# Shaping a minibinder for a Sel1 repeat protein

The surface this binder covers is a mostly helical face of a Sel1 repeat family protein from an Alphaproteobacteria bacterium, where leucine, isoleucine and alanine side chains lie among polar and acidic ones. The binder has 77 residues and meets this face with its first and third helices.

Target sequence: MRKAILLTCLFLLPITPSYSADLSDLESAVIIRAQNNPSSAYEYFLEQIEANATSAEQAVYLYGMGLARERQNNFSEALNYYLAAEALGNKSAAQAVKQLQEQKAGK

Starting binder: SEEEEKKRALKRAERKFLLHIIEQLEKISKGEKVDIEKAEKLADKIIEAAEDADEDVEEKRKKRDKAIQLLRILQEQ

Predicted structure:
Amino acid sequence: MRKAILLTCLFLLPITPSYSADLSDLESAVIIRAQNNPSSAYEYFLEQIEANATSAEQAVYLYGMGLARERQNNFSEALNYYLAAEALGNKSAAQAVKQLQEQKAGK
Amino acid sequence: SEEEEKKRALKRAERKFLLHIIEQLEKISKGEKVDIEKAEKLADKIIEAAEDADEDVEEKRKKRDKAIQLLRILQEQ
Repeated sequence: MRKAILLTCLFLLPITPSYSADLSDLESAVIIRAQNNPSSAYEYFLEQIEANATSAEQAVYLYGMGLARERQNNFSEALNYYLAAEALGNKSAAQAVKQLQEQKAGK
Repeated sequence: SEEEEKKRALKRAERKFLLHIIEQLEKISKGEKVDIEKAEKLADKIIEAAEDADEDVEEKRKKRDKAIQLLRILQEQ
């Protein structure tokens, strides 16, 4: 606990929670989880939303739920999760909507 | 503290709204009817909590209105 806070505080103490850099790291972790094990990732993201995620983190986890569904070939569900995450302010979800719609149109 | 409690209340309201949105998206994928009225009530609770916590009310309202409009659009499809 204190050792983890100390490592974080050395560089990010005044800006640790809810900053764009923190959200970028969370997004990277979310992408990796959805790629590696989409079924367990979906359940994990839902658990994080239920636990204590900030509003911005909640949108990132919702984007991750879309990634998990896309990995499972559930493209209509993925699109709906991306659209919801975009509505809540997640910019990566907005890009995912465009890419998914372009993929559908070009196929 | 009282300030921390207001922030926790806002987080709880935002979480309840998002969980409702997720539930409605699952209903849409099953062809089931969504509950827009409850989404609006939960959004109102967010606005109340944001006012109490001295947070940016307009930003939070805009996001919730967009998510609710999404449910309306998806249900009509």

All structures and effects here come from computed models of the complex, and none has been measured. Each variant is built on the reference, the best design so far, and compared with it. Mutations are always in the binder.

## K11R + L18N + R64A

How does K11R + L18N + R64A affect binding to the target? Predicted binding suffers badly. In helix 1, L18 rests against target I49, Q58 and L62, and N18 trades that packing for a hydrogen bond to Q58. Position 11 stays peripheral, while A64 gives up light contact with target S55 and L88. No one mutation can be blamed, and the starting design remains the reference.

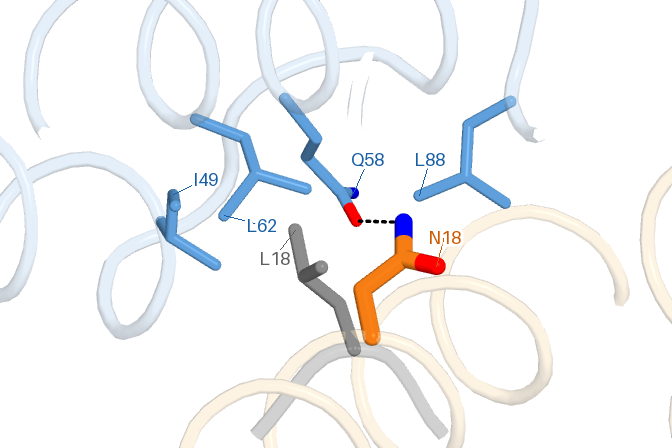
L18N beside target I49, Q58, L62 and L88, with the old side chain gray, the new one orange and target residues blue. These views use one predicted model apiece and draw its polar contacts as dashes; the text goes by what most predictions agree on, which may be fewer bonds.

## E14I + F17V + R64M + L74V

What does E14I + F17V + R64M + L74V do to the strength of the complex? It weakens it greatly in the model, which cannot place the binder reliably. Of the original residues, only L74 in helix 3 makes firm contact, with target N80. The shorter valine might miss it, but the other mutations could matter as much.

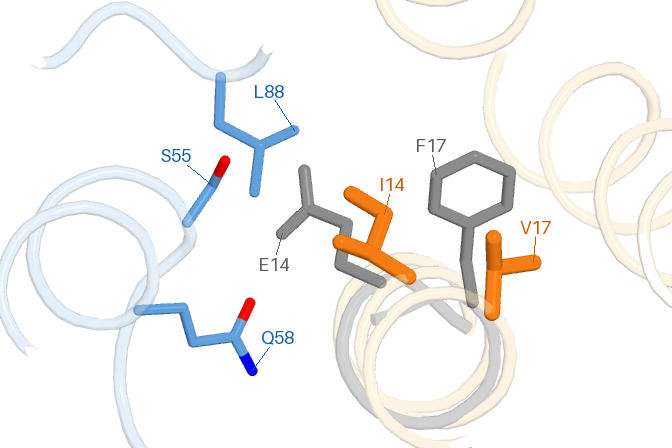
E14I and F17V with target S55, Q58 and L88.

## L70E

Is L70E tolerated without loss of affinity? No, predicted affinity falls steeply, and the binding arrangement becomes uncertain. L70, in helix 3, lies against target L83 and A84. Glutamate brings a charge to this nonpolar patch, where shedding its surrounding water would probably be costly.

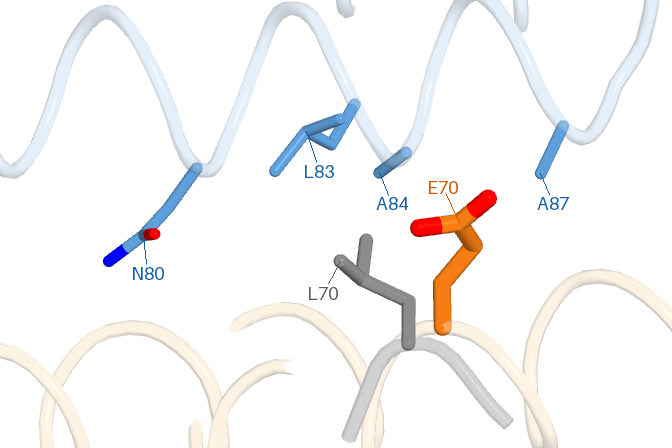
L70E with target N80, L83, A84 and A87.

## R15F + L18I + L19I + K66R

True or false: R15F + L18I + L19I + K66R would cost the binder some of its binding. True, a large loss is predicted. F15 stays against target I49 and E50 but cannot make arginine's hydrogen bond to the E50 backbone. I18 and I19 both lose target I49, although I18 picks up L88. A new hydrogen bond from R66 to the target's A87 backbone apparently does not compensate.

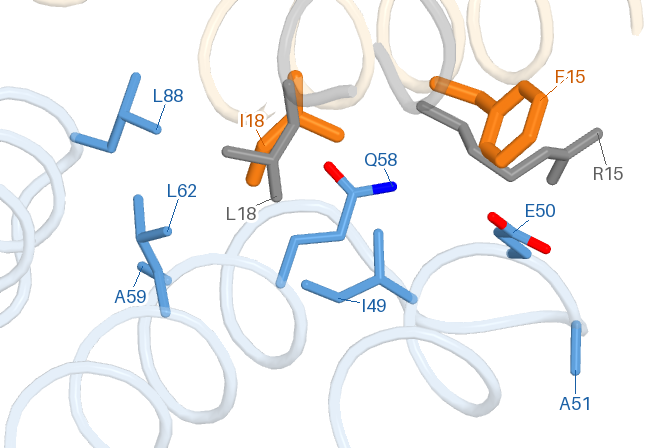
L18I and R15F with target I49, E50, Q58, L62 and L88.

## E14L

Does the E14L variant hold the target more tightly? Seemingly not; its modelled grip loosens sharply. Glutamate and leucine alike only graze target S55 and Q58, so the contacts do not explain the loss.

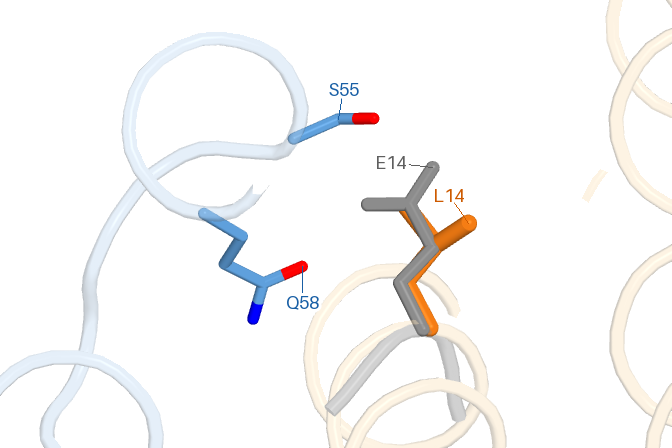
E14L with target S55 and Q58.

## K60Y

Before K60Y goes on the order sheet, does it hurt binding? Yes, predicted binding suffers heavily. Neither lysine nor tyrosine at this helix 3 position keeps in touch with the target. Binder L18 does lose its packing against target L62, which suggests an indirect effect of unclear origin.

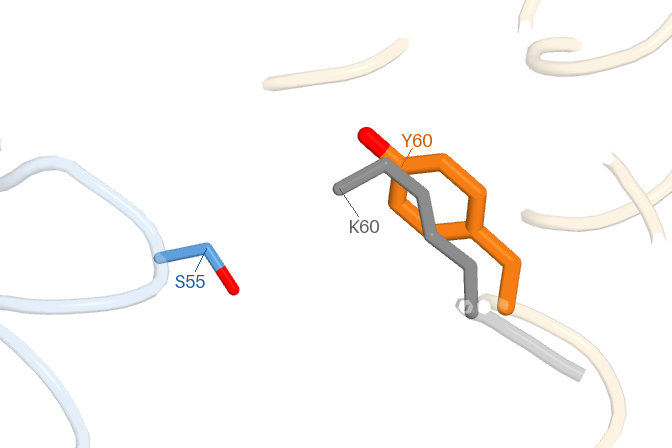
K60Y with target S55.

## L18N + E26R + K30R

How does L18N + E26R + K30R affect binding? Predicted binding improves, and this variant becomes the reference. N18 gives up leucine's packing but hydrogen-bonds to target Q58 and the S55 backbone, and lies against L88. R26 keeps the hydrogen bond to target Y42, and its longer chain also reaches L46. R30 makes no lasting contact. Meanwhile, binder R15 shifts from target I49 and E50 toward T54.

L18N also appeared in a variant that fared badly, so its worth seems to depend on the mutations that accompany it.

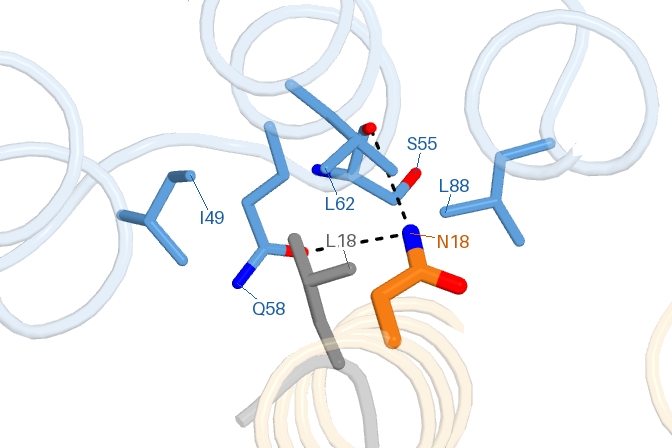
L18N with target I49, S55, Q58, L62 and L88.

## R15I + L19M + I22L + L25R

What does R15I + L19M + I22L + L25R do to the complex? It is predicted to weaken it severely, leaving no dependable placement. Isoleucine cannot replace R15's hydrogen bonds to the backbone of target A51 and A53. Arginine at 25 also introduces charge where leucine meets target L62, Y81 and A84. Either could matter, as could the altered shapes at 19 and 22.

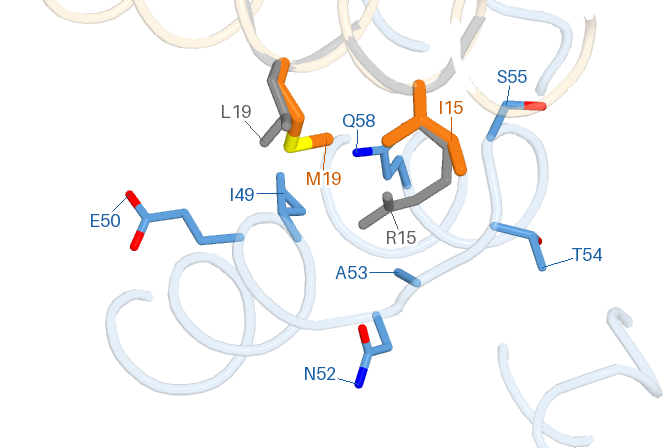
R15I and L19M, overlaid on the reference pose, with target I49, E50, A53, T54 and S55.

## N18G + R26N + K63V + A67V

Is N18G + R26N + K63V + A67V tolerated without loss of affinity? No, much of the computed affinity is lost. Glycine has no side chain to make N18's hydrogen bonds to target S55 and Q58. The shorter N26 bonds to target Y81 and leaves Y42 and L46 behind. Both valines merely brush target A87 and L88, as their predecessors do, so the clearest losses lie along helix 1.

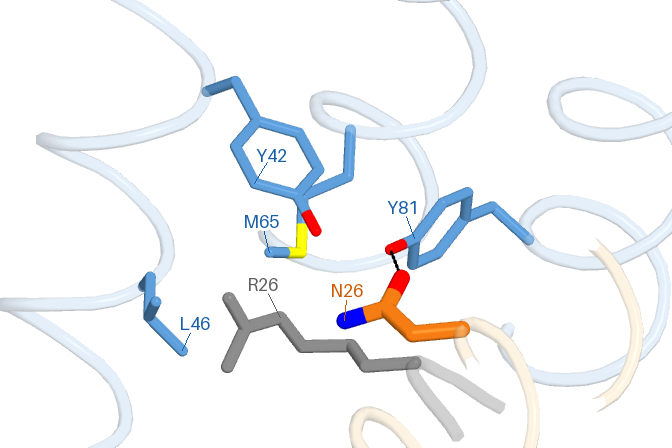
R26N with target Y42, L46, M65 and Y81.

## R15Q + L25I + S29V + A67E

True or false: R15Q + L25I + S29V + A67E would cost the binder some binding. True, the predicted loss is large, and the binder's position is in doubt. Glutamine has less reach than R15 toward the target loop at A53 and T54, and valine cannot make S29's hydrogen bond to target E77. E67 puts a charge near target A87 and L88. The effects of these changes and of L25I cannot be separated.

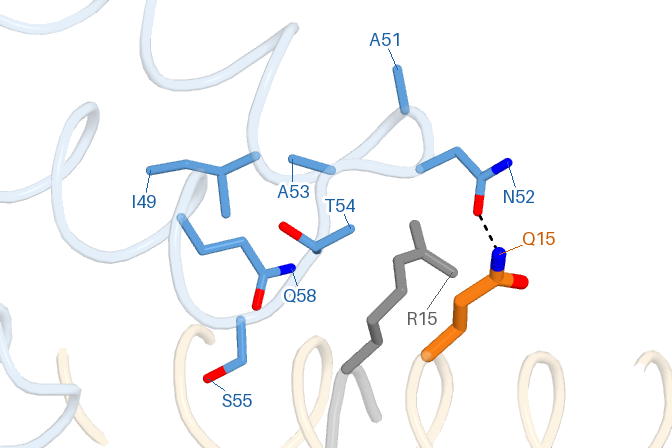
R15Q with target A51, A53, T54, S55 and Q58.

## A67L

Does the A67L variant hold the target more tightly? Seemingly not; its predicted grip is far looser. Where alanine only skims target A87 and L88, leucine presses against both and against A84. Yet binder R15 loses target T54, N18 loses its bond to the S55 backbone, and L25 loses L62. Extra bulk on helix 3 may push helix 1 out of its seat.

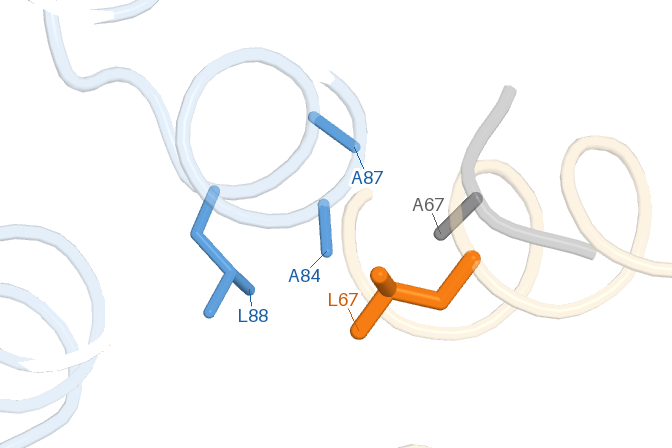
A67L with target A84, A87 and L88.

## I22V

Before I22V is ordered, does it hurt binding? No, it is predicted to help, and the variant becomes the reference. Valine keeps isoleucine's contacts with target I49 and L62 and adds M65, while binder N18 gains a further hydrogen bond to target S55. Removing one carbon may let helix 1 settle more snugly on this hydrophobic patch.

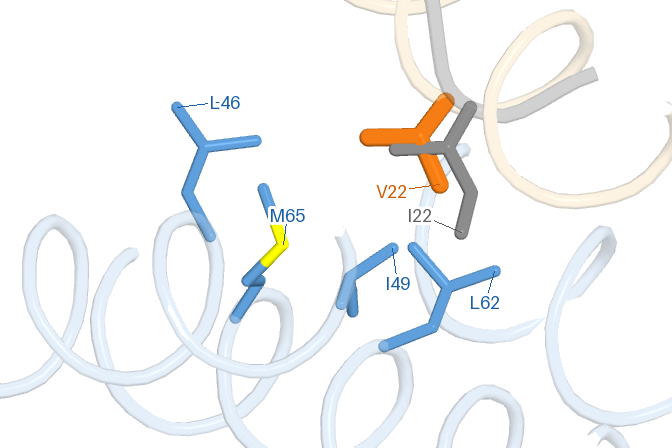
I22V with target L46, I49, L62 and M65.

## R8A + L25I + S29A + D54E

How does R8A + L25I + S29A + D54E affect binding? Modelled binding improves, and these mutations carry forward in the new reference. I25 keeps target Y81 and A84 and adds N80, while binder R26 now also leans on Y81. A29 stays against target E77 without serine's hydrogen bond, and binder N18 loses its extra bond to target S55. Positions 8 and 54 stay clear of the target. Better packing around Y81 is a plausible cause, though no mutation is isolated.

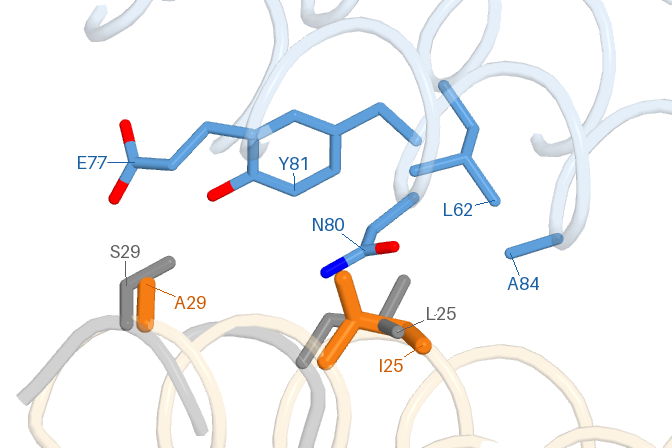
L25I and S29A with target L62, E77, N80, Y81 and A84.

## R15E + N18F + A67N + L74N

What does R15E + N18F + A67N + L74N do to the complex? It weakens it drastically in the prediction, with no trustworthy binding mode. E15 reverses the charge beside target T54 and Q58, and F18 replaces a hydrogen-bonding amide with a bulky ring. In helix 3, position 67 grows and position 74 loses the leucine that meets target N80. Any of these might contribute.

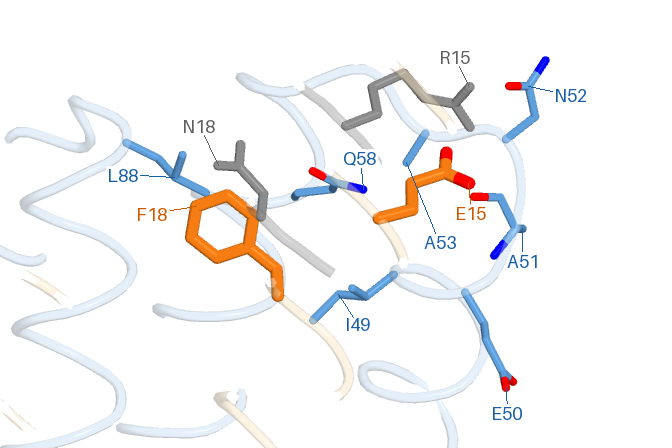
N18F and R15E with target I49, E50, A53, Q58 and L88.

## R15K + I21T + I25T + A29G

Is R15K + I21T + I25T + A29G tolerated without loss of affinity? No, expected affinity drops a long way, and the model finds no convincing fit. K15 preserves the charge, but the threonines offer less nonpolar surface, at 21 near target L88 and at 25 against Y81 and A84. Glycine removes the methyl group facing target E77 and may loosen the helix. These modest changes could add up.

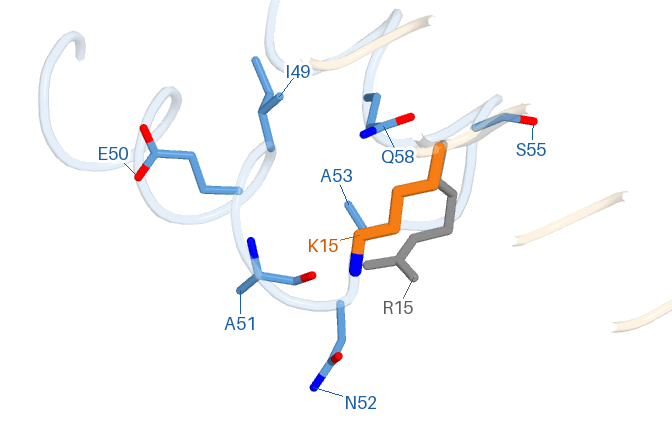
R15K, overlaid on the reference pose, with target I49, E50, A53, S55 and Q58.

## N18M + V22D + A29Y + L70Y

True or false: N18M + V22D + A29Y + L70Y would cost the binder some binding. True, a heavy loss is predicted, and the docking is unresolved. Aspartate at 22 is a natural suspect, since it would bring a charge among target I49, L62 and M65. However, M18 also forfeits asparagine's hydrogen bonds, and the tyrosines may crowd target E77 and L83.

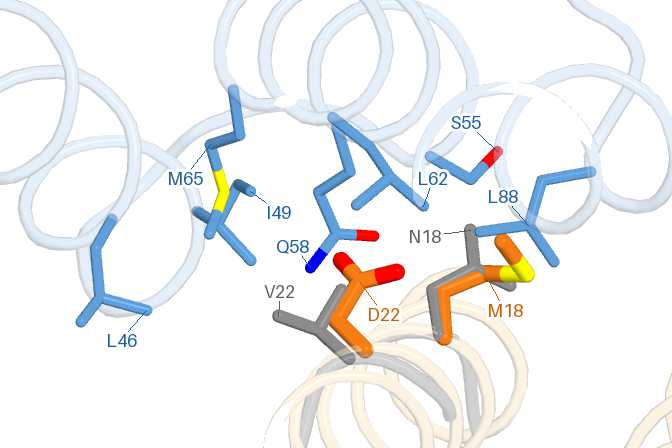
V22D and N18M, overlaid on the reference pose, with target I49, S55, Q58, L62 and M65.

## V22F + K63I + A67L

Does the V22F + K63I + A67L variant hold on more tightly? Seemingly not; its computed grip is much weaker and its placement unreliable. Phenylalanine may overfill valine's site against target I49, L62 and M65, and I63 replaces a lysine that lies along target L88. A67L has already fared badly alone, so the other mutations cannot be judged separately.

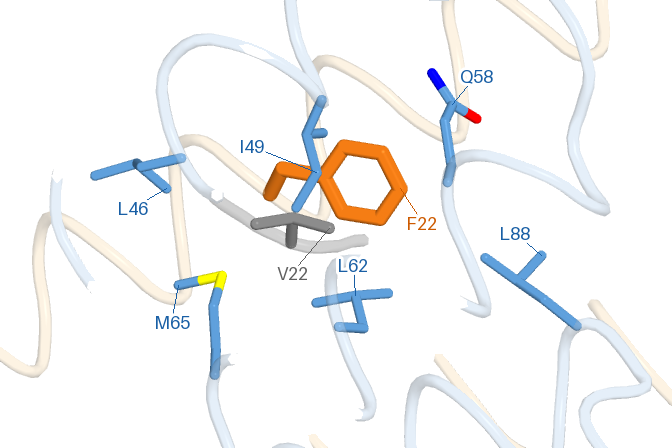
V22F with target L46, I49, L62 and M65.

## L74T

Before L74T joins an order, does it hurt binding? Yes, predicted binding suffers greatly. Leucine sits firmly against target N80, which the shorter, more polar threonine hardly reaches. Binder N18 regains its extra hydrogen bond to target S55, but that apparently cannot offset the lost packing.

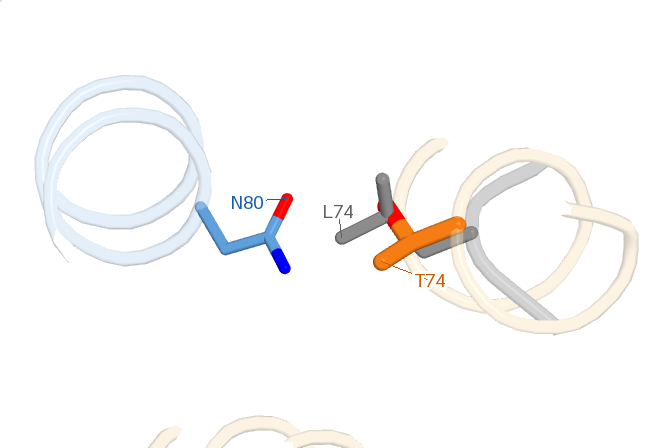
L74T with target N80.

## R15S + N18G + A29Q

How does R15S + N18G + A29Q affect binding? Predicted binding suffers, so the reference stands. S15 hydrogen-bonds to target Q58 and the A53 backbone, and Q29 to N80 and the E77 backbone. Against that, G18 lacks asparagine's bonds and packing, binder V22 loses target M65, and R26 loses its bond to target Y42. The new polar contacts seem not to repay these losses.

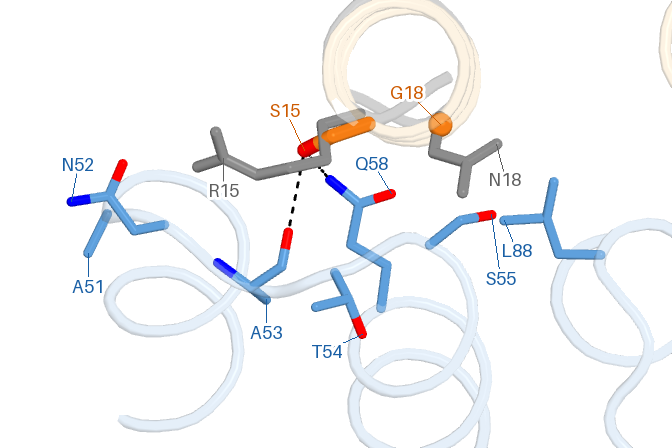
R15S and N18G with target A53, T54, S55, Q58 and L88.

## The resulting design

The best design overall carries R8A + L18N + I22V + L25I + E26R + S29A + K30R + D54E. It is predicted to bind far better than the starting design, with a confidently modelled interface.

Final binder: SEEEEKKAALKRAERKFNLHIVEQIRKIARGEKVDIEKAEKLADKIIEAAEDAEEDVEEKRKKRDKAIQLLRILQEQ

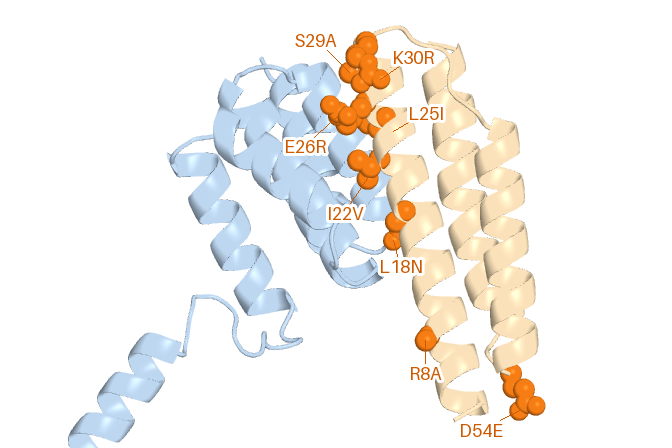
The whole final complex, with the target pale blue, the binder pale orange and side chains that differ from the start as orange spheres.

## What this target wants

Along binder helix 1, the predictions favor a compact nonpolar centre: valine at 22 against target I49, L62 and M65, with I25 against N80, Y81 and A84. L19 beside target E50 and A29 beside E77 extend the packing. Polar side chains flank the centre, with R15 at target T54 and Q58, N18 bonding to S55 and Q58, and R26 reaching Y42, L46 and Y81. Of these choices, only V22 is supported by a single mutation. Every variant replacing R15 fares worse, but each carries other changes too.

On binder helix 3, the predictions favor leucine at 70 against target L83 and A84, leucine at 74 against N80, and a small alanine at 67. K63 and K66 lie along target L88 and A87.

They disfavor a negative charge at binder position 70, a short polar residue at 74 and bulk at 67, and less certainly a charge or ring at 22 and glycine at 18. Even peripheral E14 and K60 are costly to replace with leucine and tyrosine, respectively. A new contact is best judged together with what it displaces elsewhere.